Researcher: The target is the lichenan-specific phosphotransferase enzyme IIB component: MNIMLACCAGMSTSILVNAMEKAAADQGKDYKIWADNTTAVADQLGNFDVLLLGPQVRHMQRKMTKLVDGKAPVAVIDAVAYGRADGAAVLKQAEDLVNA

The starting binder is: SLIDALENAAKLIDDPNLKRSEKKKAKKALYRVAEEAGKDPPTYSLLAFYAEIIIEYLAVKLSDEPVYPEDVANMKKLAKAKVKEMKKIVKAAQ

Structure prediction before any mutation:
Amino acid sequence: MNIMLACCAGMSTSILVNAMEKAAADQGKDYKIWADNTTAVADQLGNFDVLLLGPQVRHMQRKMTKLVDGKAPVAVIDAVAYGRADGAAVLKQAEDLVNA
Amino acid sequence: SLIDALENAAKLIDDPNLKRSEKKKAKKALYRVAEEAGKDPPTYSLLAFYAEIIIEYLAVKLSDEPVYPEDVANMKKLAKAKVKEMKKIVKAAQ
């Protein structure tokens, strides 16, 4: 499963990606997880199975949903999980969206 | 001081004439707050997240791209709340 995080490319996003990678490894799952600025999403169309938006850029959800055009689920990361850098919770959020 | 950086961020949130240079300086100052007050990884992560909420609001103020007014208003409210939360954490660390 390919999981893209889109945010303002801040340091908190890198911390969360590392925590998600650790959680996936602990669960024996071989996921591709990466983060980039929301401006990079157009160039990544078709490369992700789910797009997760940082809570900092929640105002972009409508734009990103339209850009992805139904090819993958788009959701805003749970703000509590994001703030705690809870990689397992965000990973579960991604899995639930793909399996919905 | 770290509190001075946060007071300046609060001023910029309410500034109708925000300049790109002021946002750039505020971004650096807010990450410095996270680095200096965030002595353990969970606290650093939380402070960096709060800083980025503030920085993104300032970026929206400077952007030509249209954003729904209600989203701008919500982002402003959230940015002001995060300045307050960062002040609490900084004061507890002093």
């Amino acid at each position: 499963m390919n999981i893209m995080l889109a945010c303002c490319a801040g340091m908190s996003t890198s911390i969360l990606v590392n925590a998600m990678e650790k959680a996936a490894a602990d669960q024996g799952k071989d996921y591709k997880i990466w983060a980039d600025n929301t401006t990079a999403v157009a160039d990544q169309l078709g490369n992700f199975d789910v797009l997760l938006l940082g809570p900092q850029v929640r105002h972009m959800q409508r734009k990103m949903t339209k850009l992805v055009d139904g090819k993958a689920p788009v959701a805003v990361i749970d703000a509590v999980a994001y703030g705690r850098a809870d990689g397992a919770a965000v990973l579960k959020q991604a899995e639930d969206l793909v399996n919905a | 001081s770290l509190i001075d950086a946060l007071e300046n961020a609060a001023k910029l949130i309410d500034d109708p004439n925000l300049k790109r240079s002021e946002k750039k300086k505020a971004k650096k100052a807010l990450y410095r707050v996270a680095e200096e007050a965030g002595k353990d990884p969970p606290t650093y992560s939380l402070l960096a997240f709060y800083a980025e909420i503030i920085i993104e609001y300032l970026a929206v103020k400077l952007s030509d791209e249209p954003v729904y007014p209600e989203d701008v208003a919500n982002m402003k409210k959230l940015a002001k709340a995060k300045v307050k939360e960062m002040k609490k954490i900084v004061k507890a660390a002093q």

Where do they meet?

Modeller: All structures and outcomes here are computed, not measured. The binder's third helix lies across target Met11, Ser12, Ile15, Pro55, Gln56, Tyr82 and Gly83. Its end, the following loop and the fourth helix meet target His59, Arg62 and Lys63. Each candidate is compared with the reference, the best design so far.

Researcher: Binder Glu70, in the fourth helix, grazes target Arg62. Is E70R expected to keep, gain or lose binding?

Modeller: Likely to lose a great deal. No reliable pose emerges, perhaps because the two arginines repel.

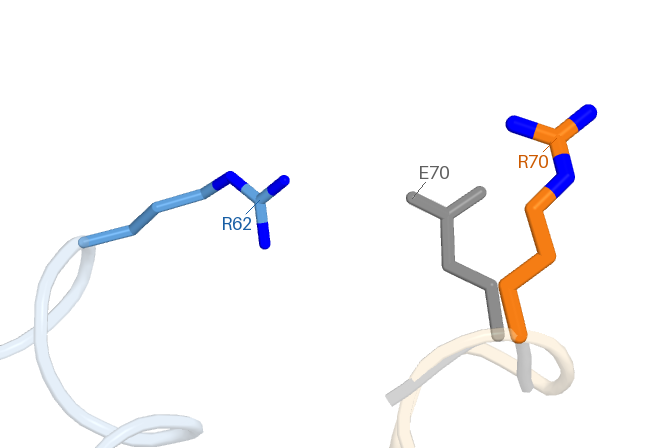
E70R overlaid on the reference pose near target Arg62, with the old side chain gray, the new orange and the target blue. Each close-up shows one of several predicted models, with close polar atoms joined by dashes; the description keeps to bonds found in a majority of the models.

Researcher: Binder Glu56, in the third helix, touches target Gln56, Val57 and His59. Would E56R leave binding unaffected?

Modeller: No, predicted binding drops sharply, with no convincing placement. A longer, positive side chain probably fits poorly here.

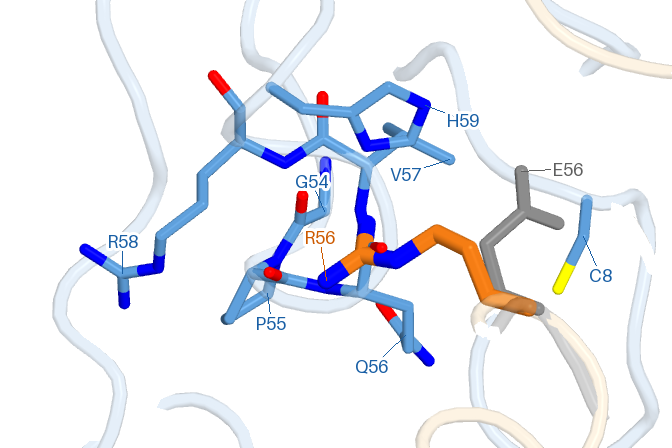
E56R overlaid on the reference pose, with target Gln56, Val57 and His59.

Researcher: Binder Tyr68, in the loop, rests against target Arg62. Is Y68D enhancing, neutral or detrimental?

Modeller: Neutral, as predicted. Aspartate forms a salt bridge with that arginine, while binder Ile53 leaves target Gln56. The changes may offset each other.

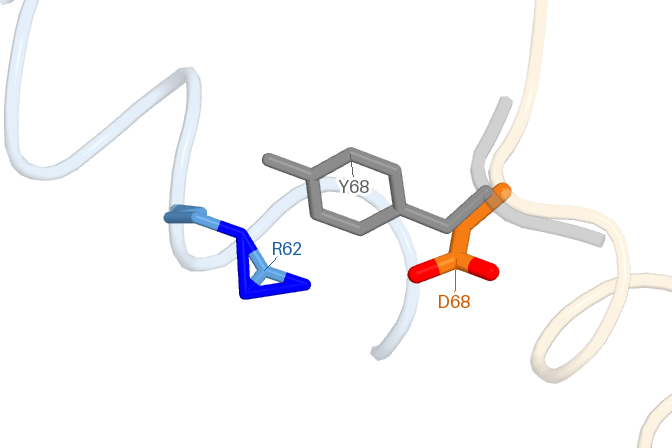
Y68D with target Arg62.

Researcher: Binder Phe49, in the third helix, sits against target Pro55, Gln56, Tyr82 and Gly83. What is expected of F49Y?

Modeller: A likely gain in binding, and it becomes the reference. Tyrosine keeps the same partners, though binder Ile53 leaves target Gln56. The contacts don't explain the gain.

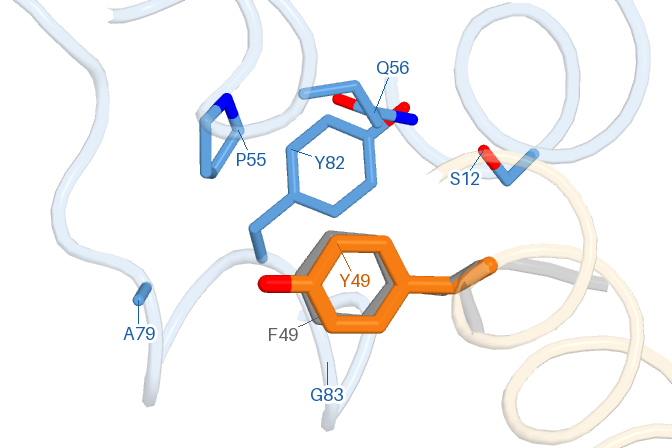
F49Y with target Pro55, Gln56, Tyr82 and Gly83.

Researcher: Binder Glu56 now touches target Val57 and hydrogen-bonds to His59. Would binding be unchanged by E56H?

Modeller: No, it is predicted to fall steeply, leaving no dependable pose. Histidine presumably cannot replace glutamate's reach and negative charge.

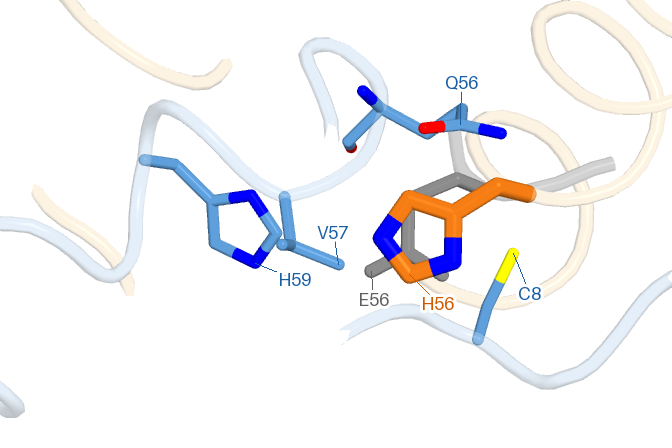
E56H with target Gln56, Val57 and His59.

Researcher: Binder Ala48, in the third helix, has no steady target contact. How would you classify A48L?

Modeller: Enhancing, in the prediction, so it is carried forward. Leucine reaches target Met11 and Ser12, probably covering nonpolar surface that alanine is too short to touch.

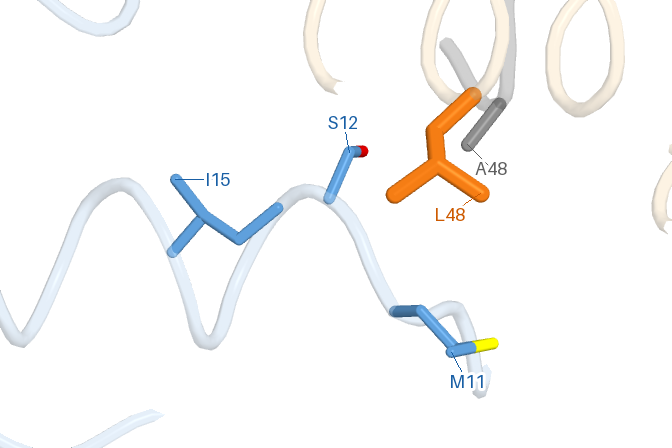
A48L with target Met11, Ser12 and Ile15.

Researcher: Binder Tyr68 still leans on target Arg62. Does Y68K keep, gain or lose binding?

Modeller: A large loss is likely. Lysine finds no steady partner and the pose shifts: binder Tyr49 leaves target Pro55 for Ile15 and Ala85, and binder Tyr44 and Leu46 lose contacts. Why it shifts is unclear.

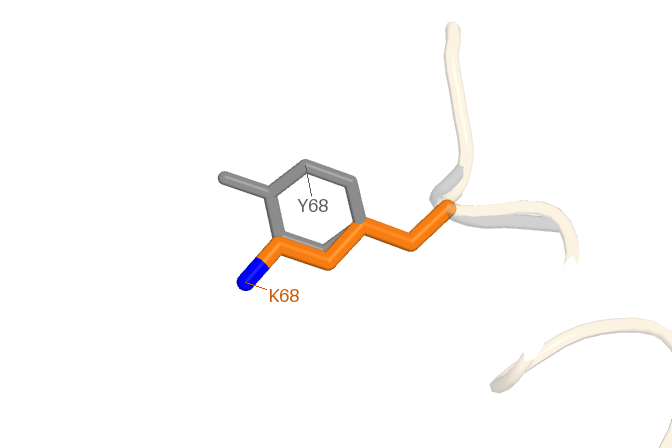
Y68K with the old binder overlaid on the new pose and no target residue close enough to draw.

Researcher: Binder Tyr44, in the third helix, touches target Ile15. Is binding indifferent to Y44R?

Modeller: No, modelled binding drops greatly and no trustworthy pose remains. A charged group may suit this nonpolar patch poorly.

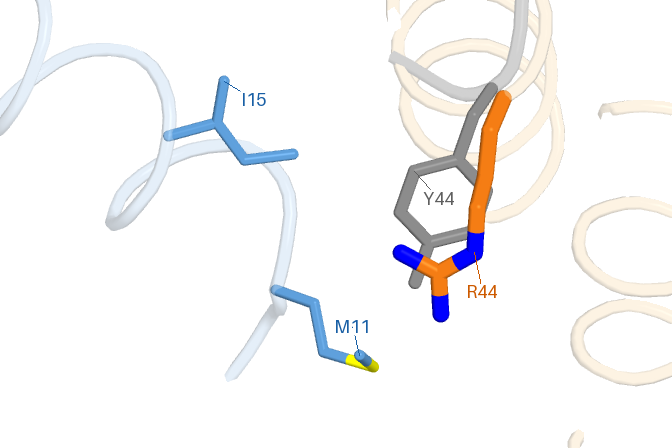
Y44R overlaid on the reference pose, with target Met11 and Ile15.

Researcher: Its neighbour Ser45 also touches target Ile15. Which class does S45Y fall into?

Modeller: Predicted to be enhancing, and it joins the reference. Tyrosine contacts target Ser12, Ile15, Tyr82, Gly83 and Ala85 and hydrogen-bonds to the Tyr82 backbone, although binder Tyr44 leaves Ile15. The ring seems to fill space that serine leaves empty.

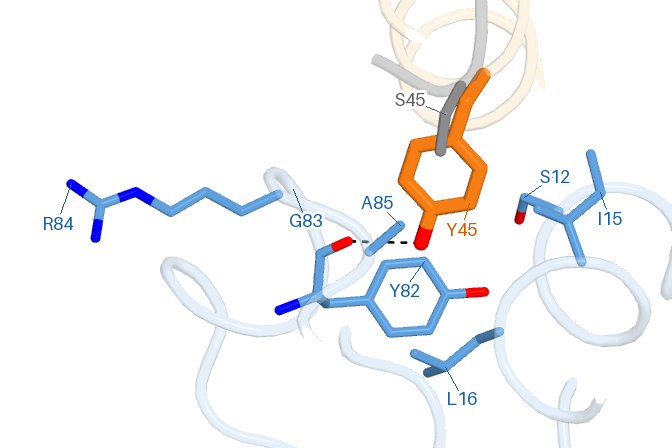
S45Y with target Ser12, Ile15, Tyr82, Gly83 and Ala85.

Researcher: Binder Met75, in the fourth helix, lies against target His59. What is the expectation for M75Y?

Modeller: Likely to lose much binding. Yet tyrosine keeps His59 and hydrogen-bonds to the target's Gln56 backbone, while binder Ile53 gains Gln56 and binder Glu70 pairs with target Arg62. These added contacts leave the loss unexplained.

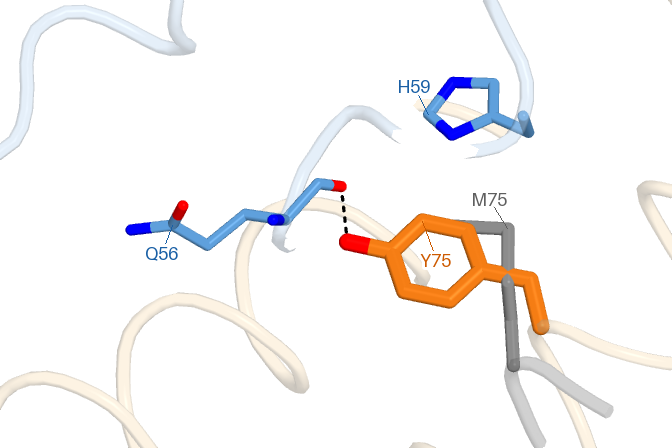
M75Y with target Gln56 and His59.

Researcher: With Tyr45 now in the binder and its Tyr68 still against target Arg62, would Y68K leave binding unaffected?

Modeller: Yes, predicted binding is essentially unchanged. Lysine lies against that arginine despite their like charges. Perhaps Tyr45 now steadies the pose, so the same substitution matters less.

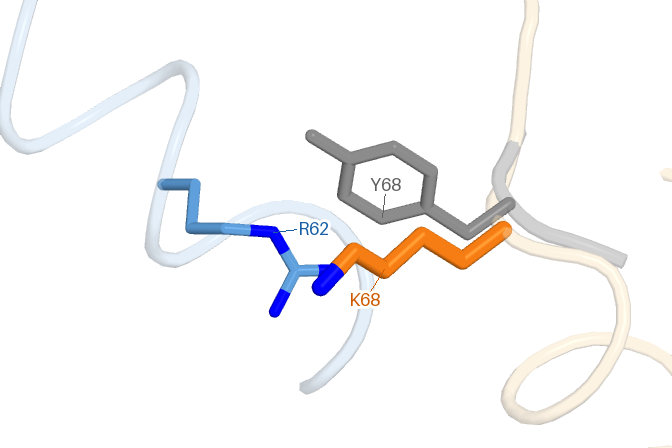
Y68K with target Arg62.

Researcher: Binder Glu65, in the loop, forms a salt bridge with target Lys63. How do you classify E65Q?

Modeller: Detrimental, by prediction. Glutamine only brushes the lysine. Being similar in size but uncharged, it suggests that the charge matters.

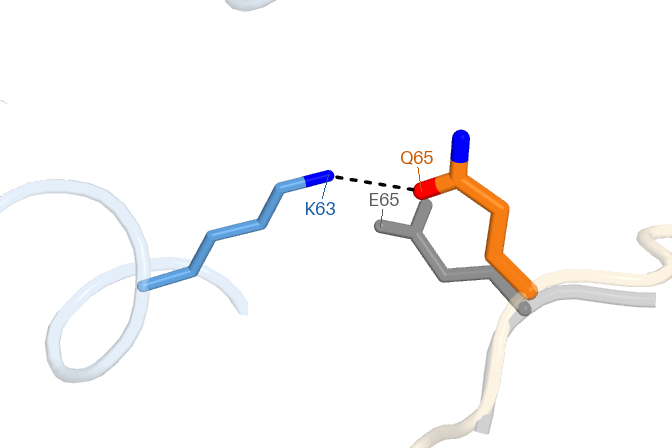
E65Q with target Lys63.

Researcher: Binder Leu48 rests on target Met11. Is L48E expected to keep, gain or lose binding?

Modeller: Likely to lose heavily. Glutamate touches target Ser12 instead, binder Tyr31 leaves Met11, and binder Glu52 loses its hydrogen bond to the Ser12 backbone. The methionine apparently favors nonpolar company.

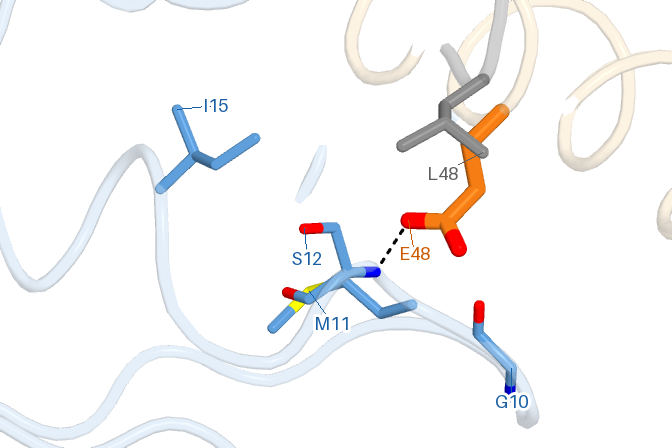
L48E with target Met11 and Ser12.

Researcher: Binder Glu56 contacts target Val57 and His59. Is it true that E56D would make no difference?

Modeller: No, computed binding falls a long way. Aspartate touches target Gln56 instead, and binder Val60 loses target His59. Charge alone seems insufficient without glutamate's length.

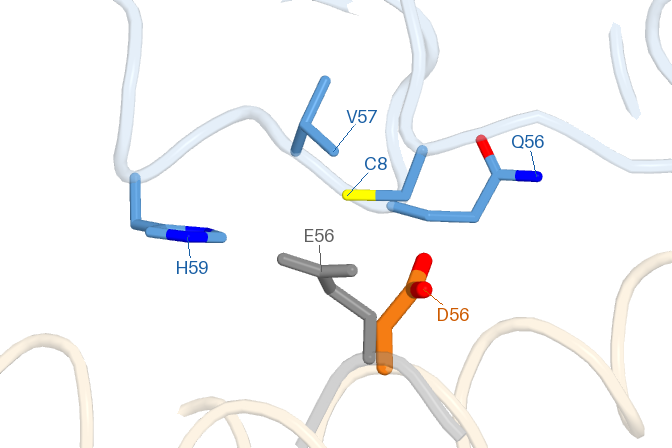
E56D with target Gln56, Val57 and His59.

Researcher: Back to binder Tyr68, against target Arg62. Is Y68E enhancing, neutral or detrimental?

Modeller: Enhancing, in the model, and it is kept. Glutamate only skims the arginine. Attraction is tempting as a reason, but aspartate formed a salt bridge without benefit, so the cause is uncertain.

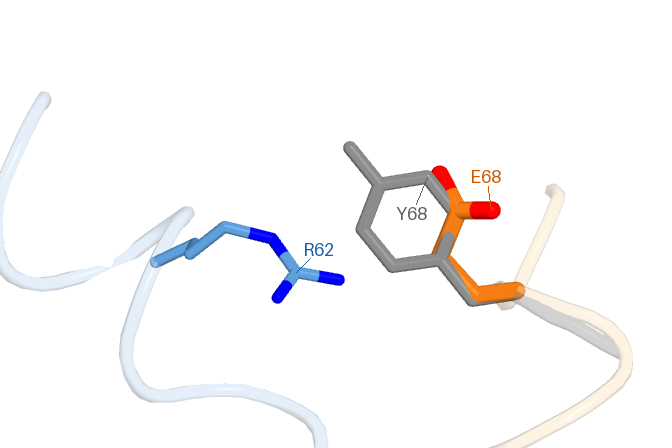
Y68E with target Arg62.

Researcher: Binder Tyr49 contacts target Pro55, Gln56, Tyr82 and Gly83. Which way is Y49L expected to go?

Modeller: Toward a large predicted loss of binding. Leucine misses Gly83, and binder Tyr45 loses target Ser12 and Tyr82, including its hydrogen bond, though binder Glu52 and Ile53 gain packing with Gln56. A flat ring probably fills this spot and supports Tyr45.

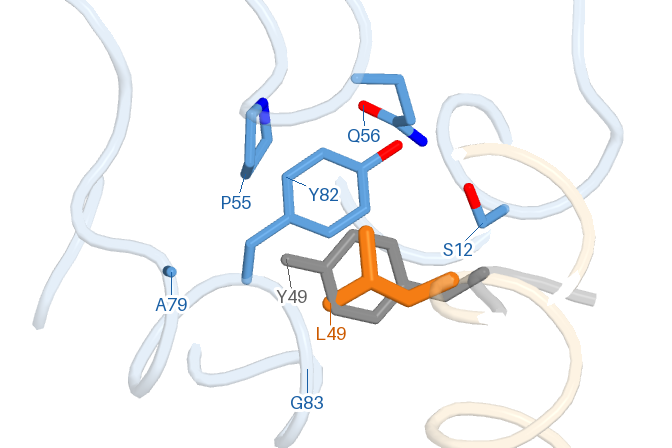
Y49L with target Pro55, Gln56, Tyr82 and Gly83.

Researcher: Starting from that same tyrosine and its partners, would Y49Q leave binding unaffected?

Modeller: No, predicted binding plunges, with no credible pose. Flexible, polar glutamine presumably cannot supply the broad face that phenylalanine and tyrosine share.

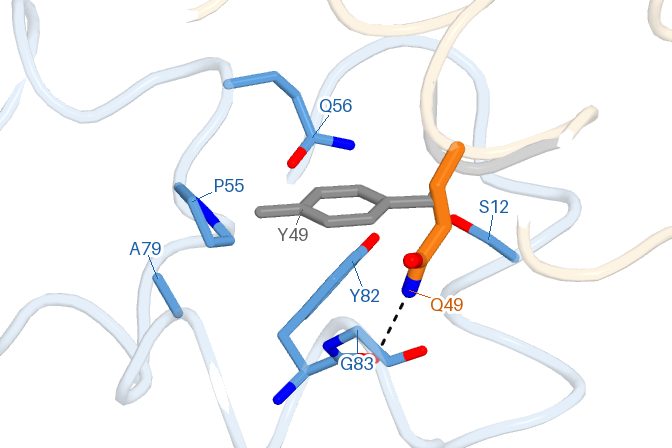
Y49Q with target Pro55, Gln56, Tyr82 and Gly83.

Researcher: Binder Val67, in the loop, sits against target His59. How would you class V67S?

Modeller: Strongly detrimental, as modelled. Serine hardly reaches the histidine, and binder Tyr45 again loses target Ser12 and Tyr82. Valine's nonpolar bulk may help seat the whole binder.

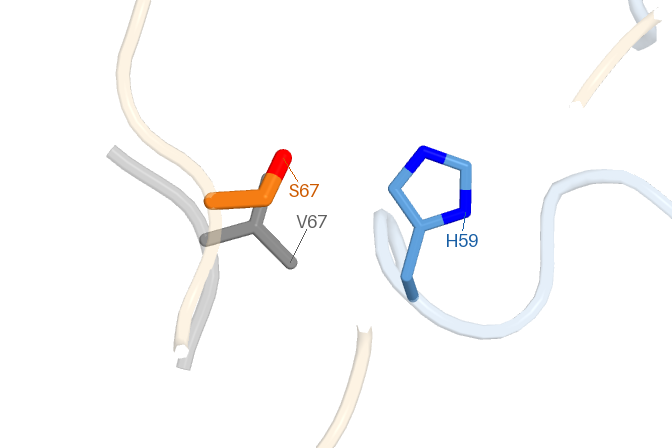
V67S with target His59.

Researcher: Binder Glu68 lightly touches target Arg62. Does E68R keep, gain or lose binding?

Modeller: Likely to keep it, so the reference stays. The two arginines lie together despite like charges, which argues against a simple charge rule here.

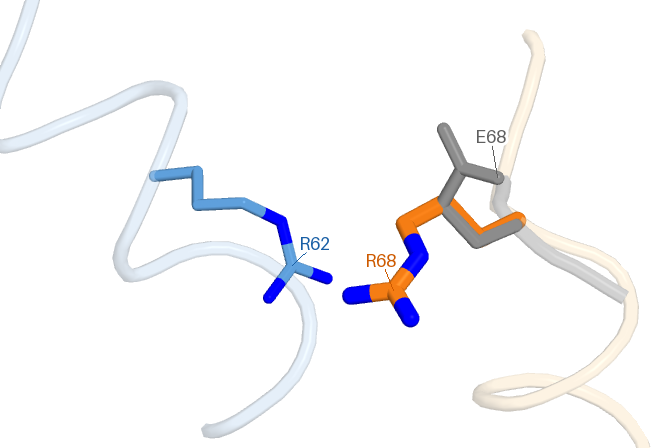
E68R with target Arg62.

Researcher: Which design comes out best overall?

Modeller: The one carrying S45Y, A48L, F49Y and Y68E. It has a confidently modelled interface and far better predicted binding than the start: SLIDALENAAKLIDDPNLKRSEKKKAKKALYRVAEEAGKDPPTYYLLLYYAEIIIEYLAVKLSDEPVEPEDVANMKKLAKAKVKEMKKIVKAAQ

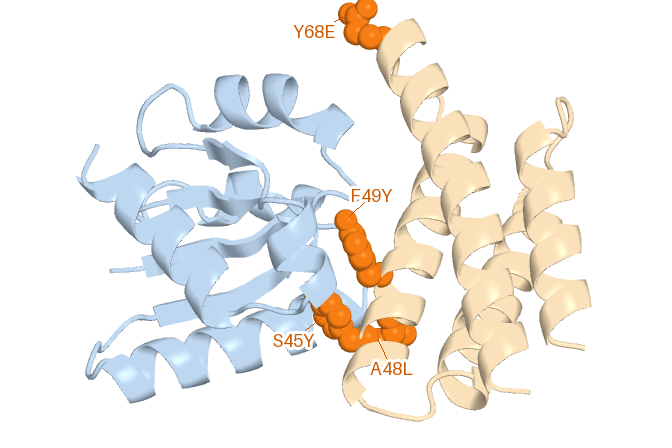
The final complex, target pale blue and binder pale orange, with the side chains changed by S45Y, A48L, F49Y and Y68E as orange spheres.

Researcher: What does this target want from a binder?

Modeller: The predictions favor tyrosines at binder positions 45 and 49, covering the surface around target Tyr82 and Gly83, and a nonpolar leucine at 48 against target Met11. Binder Glu52 hydrogen-bonds to target Met11, Ser12 and Gln56, though it is never varied.

Around target His59, they favor glutamate at binder position 56 and valine at 67, with Val60 and Met75 alongside. Binder Glu65 and Asp71 pair with target Lys63 and Arg62. Glutamate does well at 68, but arginine does about as well.

They disfavor losing the ring at 49, a negative charge at 48, shortening or otherwise replacing Glu56, neutralizing Glu65, serine at 67, tyrosine at 75, and arginine at 44 or 70.